Recognition of a protocadherin Fat 4 cadherin domain by an antibody Fv

The surface covered by this antibody Fv, on a cadherin domain of human protocadherin Fat 4, consisted of short strands and their adjoining loops, with aliphatic side chains lying among polar and charged ones. Nothing here was measured: all structures and effects on binding were predicted by computation.

Target sequence: LQAIESVNVVENWQAGHSIFQAKAVDPDEGVNGMVLYSLKQNPKNLFAINEKNGTISLLGPLDVHAGSYQIEILASDMGVPQLSSSVILTVYVHDVNDNSPVF

Starting Fv: VH: QVQLVQSGAEVKKPGASVKVSCKASGYTFTDDNINWMRQAPGQGLEWMGWIDPEDGDTTYADKFQGRVTFTLDTSISTAYMELSRLRSDDTAVYYCARLLSSTGYKFRYWGQGTLVTVSS VL: DVVMTQSPLSLPVTLGQPASISCRSSQSLLQENGFTFLHWYLQKPGQSPQLLIYLVSDRASGVPDRFSGSGSGTDFTLKISRVEAEDVGVYYCMQLLDLLPTFGQGTKLEIK

Binder residues carry H: or L: for the heavy or light chain, each numbered sequentially, and target residues have no prefix. At the start, H:D52, H:D55 and H:D57 formed salt bridges with K44, CDR-H3 hydrogen-bonded to the target's backbone, and CDR-L1 lay across G16, A48 and S57. Each step was compared with the reference, the best design up to that point.

In step 1, L:F35->L scored level with the starting design, which remained the reference. The CDR-L1 phenylalanine had rested against A48, I49, N50, T55 and S57. Leucine gave up I49 and T55 but hydrogen-bonded through its backbone to G16 and S57, possibly an even trade.

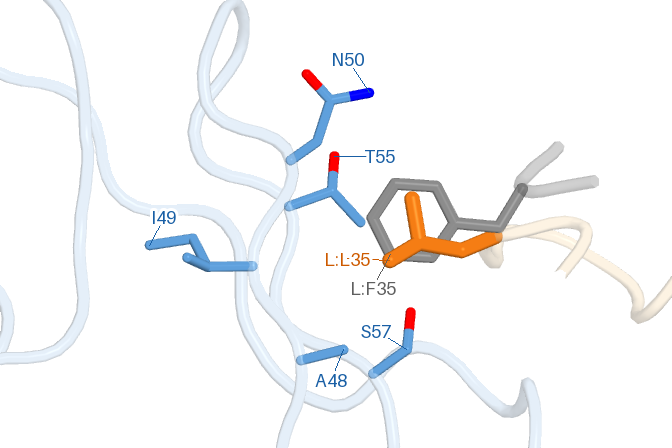
L:F35->L, with the old side chain in gray, the new in orange, and target residues A48, I49, N50, T55 and S57 in blue. The close-ups each come from a single predicted structure, whose polar contacts are dashed; a bond that most other predictions lack is treated as absent in the text.

In step 2, H:T103->V was predicted to be severely damaging. This CDR-H3 threonine had shared a backbone hydrogen bond with I49, and with valine the Fv could not be placed reliably. The side chains are similar in size, so the hydroxyl may have supported the loop's shape.

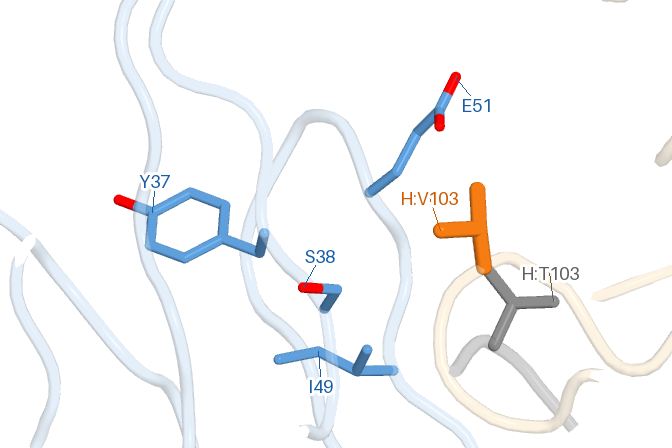
H:T103->V beside Y37, S38, I49 and E51.

With L:F37->M in step 3, the Fv was less likely to bind, by the model. The CDR-L1 ring had covered G16, A48 and L59, whereas methionine only grazed L59. A broad, rigid side chain probably suited this nonpolar patch better than a flexible one.

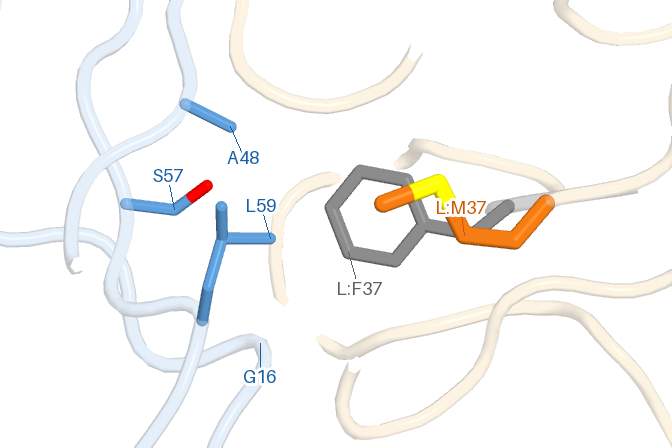
L:F37->M with G16, A48, S57 and L59.

Step 4, H:R108->H/L:Q31->R/L:N33->K, scored above the starting design and became the reference. In CDR-L1, arginine kept glutamine's contact with G16 and added a hydrogen bond to the A15 backbone, while lysine only brushed S18, where asparagine had packed. Position H:108 had no lasting target contact before or after. The new bond may have helped, but no substitution was tested alone.

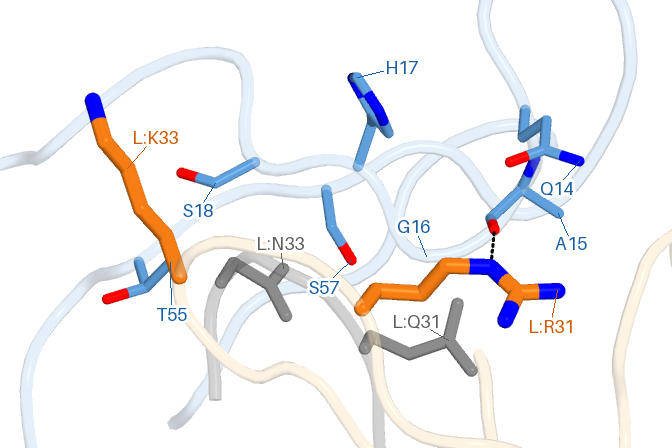
L:Q31->R/L:N33->K near A15, G16, H17 and S18.

H:N33->H, in step 5, scored far below the new reference. The CDR-H1 asparagine had only a marginal contact with N45 by then, yet histidine left no dependable model of the complex. So light a contact did not explain the loss.

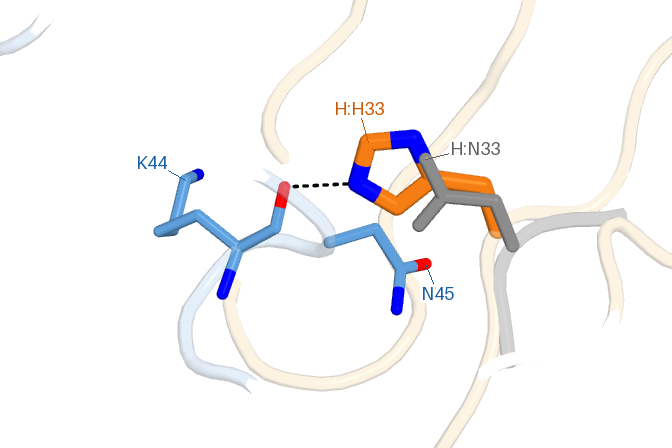
H:N33->H beside K44 and N45.

In step 6, L:F35->S was predicted to be advantageous and was carried forward. Serine gave up the ring's broad packing and merely skimmed G16, N50 and S57. However, L:F37 now reached S57, L:L55 met N50 and H:T103 met E51, suggesting that removing the ring let other residues settle closer.

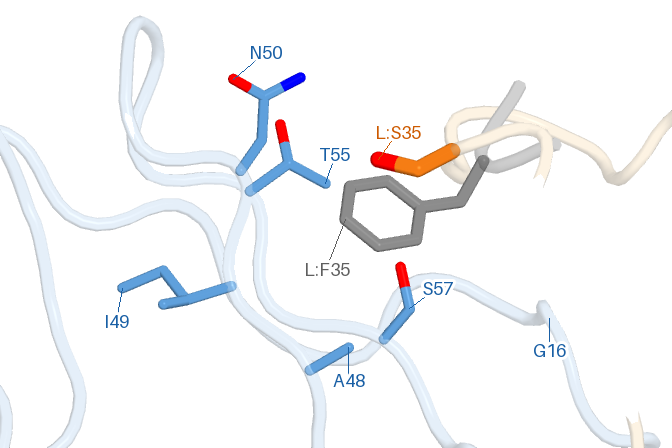
L:F35->S with G16, A48, N50 and S57.

Step 7, L:S35->L, scored slightly above the serine design and replaced it as the reference. Leucine lay against A48, I49, T55 and S57, and its backbone hydrogen-bonded to G16 and S57, apparently restoring packing without a ring's bulk. Leucine had offered no gain over phenylalanine in step 1, so its value may have depended on the substitutions from step 4.

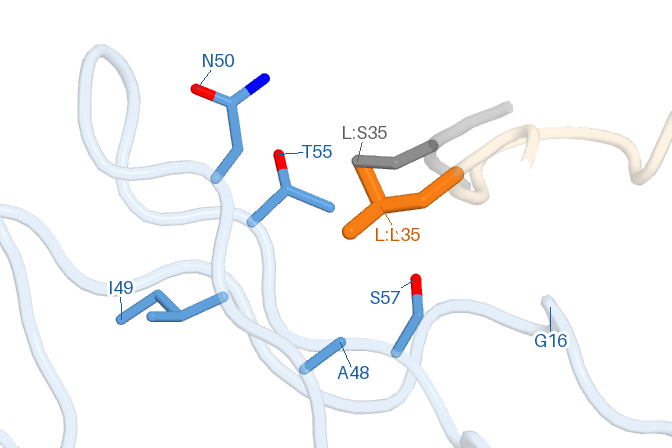
L:S35->L among G16, A48, I49, T55 and S57.

In step 8, H:L100->S/H:Y105->R/L:D58->E made binding far less likely, by the model, and the Fv's placement became uncertain. H:L100 had grazed N45, L:D58 had paired with K52, and H:Y105 had covered A48 and I49 while hydrogen-bonding to the I49 backbone. Arginine would plausibly suit that nonpolar patch poorly, although its effect was not isolated.

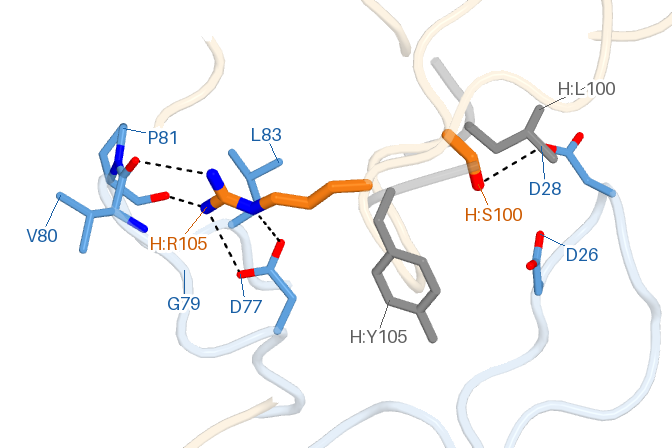
H:L100->S/H:Y105->R, with the old binder laid onto the new pose, near D26, D28, D77, V80 and P81.

H:S101->A, in step 9, was predicted to be very harmful. Alanine kept the backbone hydrogen bond to N42 but lost serine's packing there. The H:D57 salt bridge to K44 also disappeared, as did hydrogen bonds from H:G104 to N45 and H:Y105 to I49. The serine hydroxyl may have helped hold CDR-H3 in register.

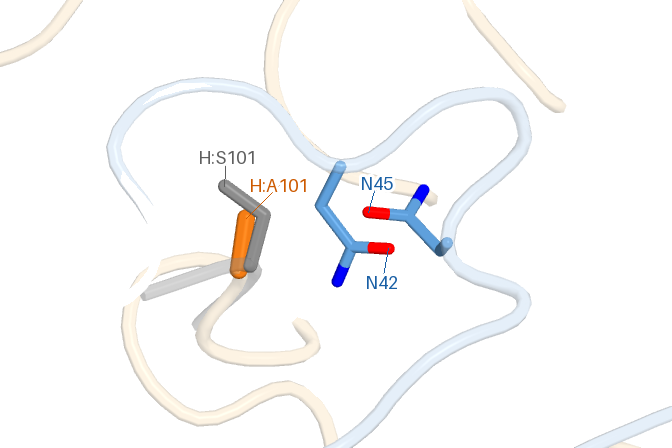
H:S101->A beside N42 and N45.

Step 10, H:L100->S/L:L35->F/L:D58->E, scored below the reference. Serine lost the faint contact with N45, phenylalanine lacked leucine's backbone bond to S57, and glutamate preserved the salt bridge with K52. The cost could not be apportioned, but this milder loss, with two substitutions shared with step 8, cast further suspicion on H:Y105->R.

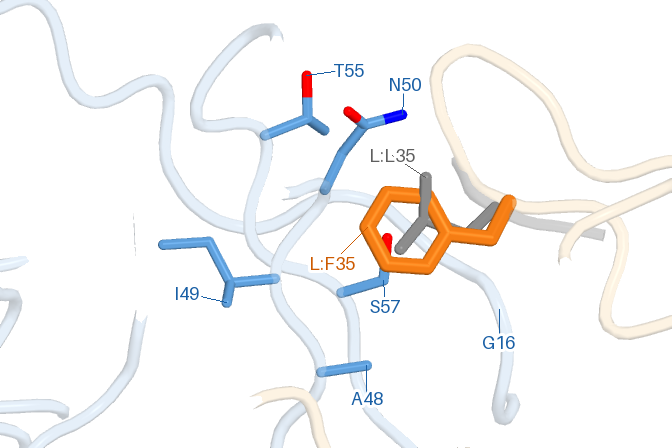
L:L35->F with G16, A48, I49, N50, T55 and S57.

For H:S102->Y/H:T103->F/L:R31->Q in step 11, the prediction was severe damage, with no well-defined complex. The small CDR-H3 residues had bonded backbone to backbone with L39 and I49, and the arginine had bonded to A15. Such backbone pairing needs a close approach, which aromatic rings could have obstructed.

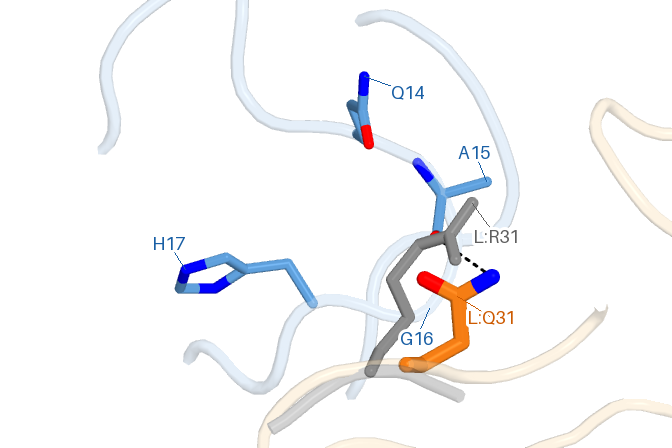
L:R31->Q beside Q14, A15, G16 and H17.

In step 12, H:G104->E scored far below the reference. Glycine's backbone had hydrogen-bonded to N45, and the variant had no trustworthy bound arrangement. Glutamate may have crowded the loop, restricted its conformation or brought negative charge too near E51.

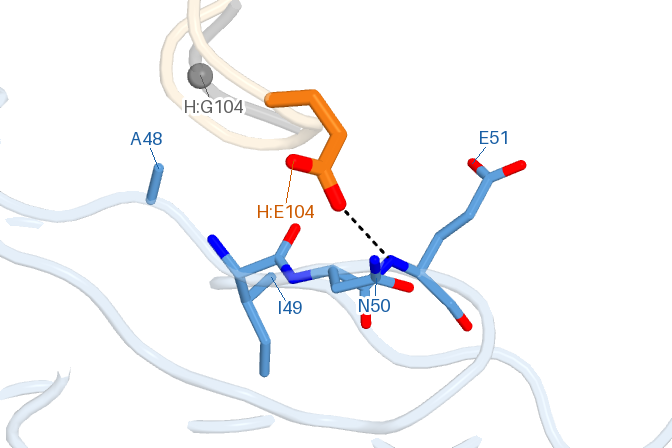
H:G104->E, with the old binder laid onto the new pose, near A48, I49, N50 and E51.

L:L99->Y, in step 13, was predicted to be harmful. The CDR-L3 leucine had packed against L59, while tyrosine also reached L46 and G60 and hydrogen-bonded to the G60 backbone. Elsewhere, H:Y105 lost its packing with I49. The richer local contacts did not explain the decline, though the larger ring may have shifted the overall fit.

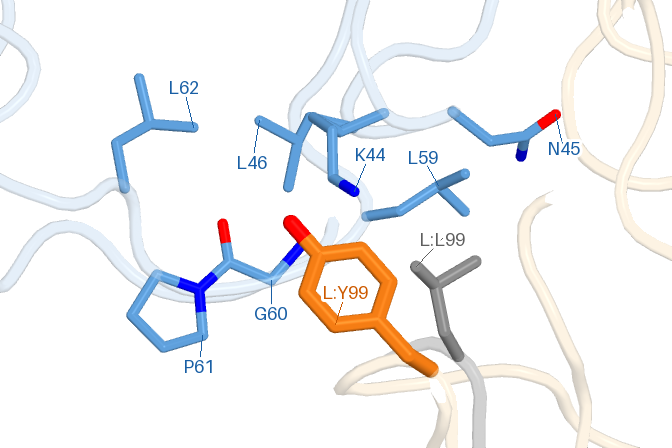
L:L99->Y with L46, L59, G60 and P61.

After H:H108->Q/L:R31->H/L:L35->F in step 14, the Fv was much less likely to bind, by the model, and could not be positioned with confidence. H:H108 had made no persistent contact, whereas L:R31 and L:L35 had tied CDR-L1 to A15, G16 and S57. Disturbing both light-chain positions was a plausible but unproven cause.

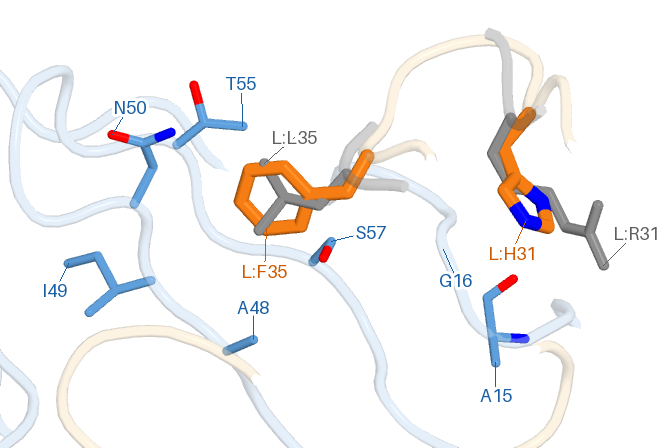
L:R31->H/L:L35->F near A15, G16, A48 and S57.

In step 15, L:L35->T was predicted to be tolerated, without gain, and the reference kept leucine. Threonine retained the backbone bond with G16 and hydrogen-bonded to S57, perhaps making up for the nonpolar packing it gave away.

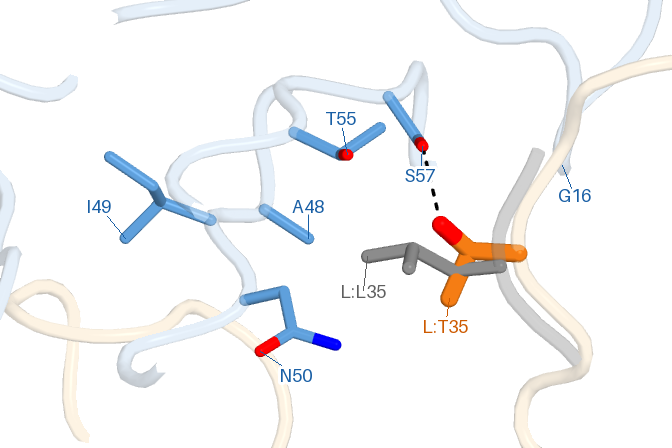
L:L35->T with G16, A48, I49, T55 and S57.

Step 16, H:L99->Y/H:S102->F/L:L35->T, scored far below the reference. Tyrosine lost leucine's slight contact with N45. Phenylalanine lay against A48 and L59 in place of serine's backbone bond to L39, and the backbone bonds of H:S101, H:T103 and H:G104 vanished too. Since L:L35->T alone had been predicted harmless and made the same contacts here, the bulkier CDR-H3 residues were the likely cause.

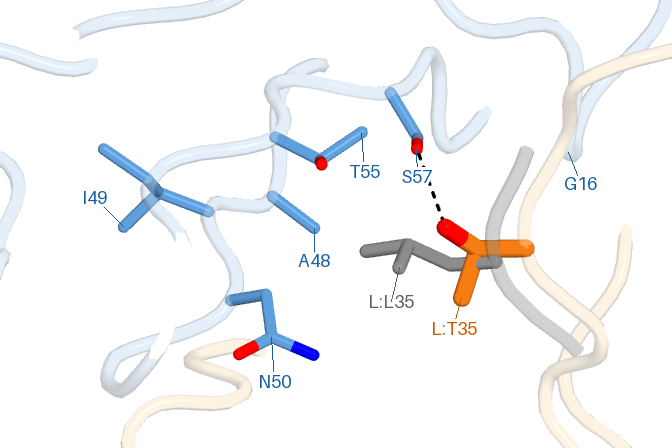
L:L35->T beside G16, N50, T55 and S57.

In step 17, L:L97->Q was predicted to be highly damaging. The CDR-L3 leucine had rested on A15, while glutamine made only glancing contact with A15 and L59. H:G104 also lost its bond to N45, and L:K33 its bond to S18. A polar amide was probably a poor replacement in this small hydrophobic contact.

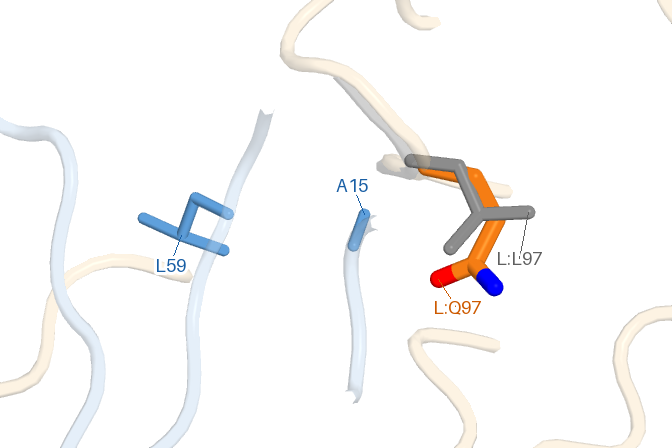
L:L97->Q with A15 and L59.

The best design overall was the reference from step 7, which differed from the start by H:R108->H/L:Q31->R/L:N33->K/L:F35->L. It scored far above the starting Fv, and its interface was predicted with moderate confidence.

Final Fv: VH: QVQLVQSGAEVKKPGASVKVSCKASGYTFTDDNINWMRQAPGQGLEWMGWIDPEDGDTTYADKFQGRVTFTLDTSISTAYMELSRLRSDDTAVYYCARLLSSTGYKFHYWGQGTLVTVSS VL: DVVMTQSPLSLPVTLGQPASISCRSSQSLLREKGLTFLHWYLQKPGQSPQLLIYLVSDRASGVPDRFSGSGSGTDFTLKISRVEAEDVGVYYCMQLLDLLPTFGQGTKLEIK

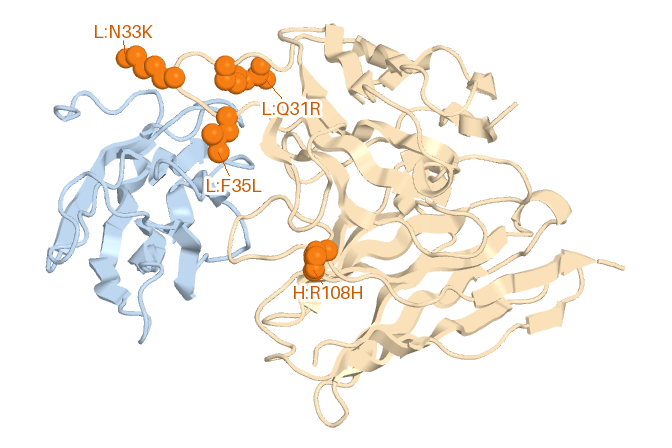
The whole final complex, with the target in pale blue, the binder in pale orange and the side chains that differ from the start as orange spheres.

The predictions favored a binder that met this target's backbone closely, using small residues from H:S101 to H:G104 against N42, L39, I49 and N45, followed by the aromatic H:Y105 over A48 and I49. Complementary charges surrounded this loop, although none was tested alone: the CDR-H2 aspartates at K44, H:K106 at E51 and L:D58 at K52.

On the light chain, the predictions favored phenylalanine at L:37, leucines at L:97 and L:99 against A15 and L59, and leucine or threonine at L:35 in the company of L:R31, L:K33 and H:H108, which were gained as a group. They argued against added bulk or lost hydroxyls in the small CDR-H3 residues, histidine at H:33, glutamine at L:97, and enlarging L:L99 to tyrosine merely for more contact.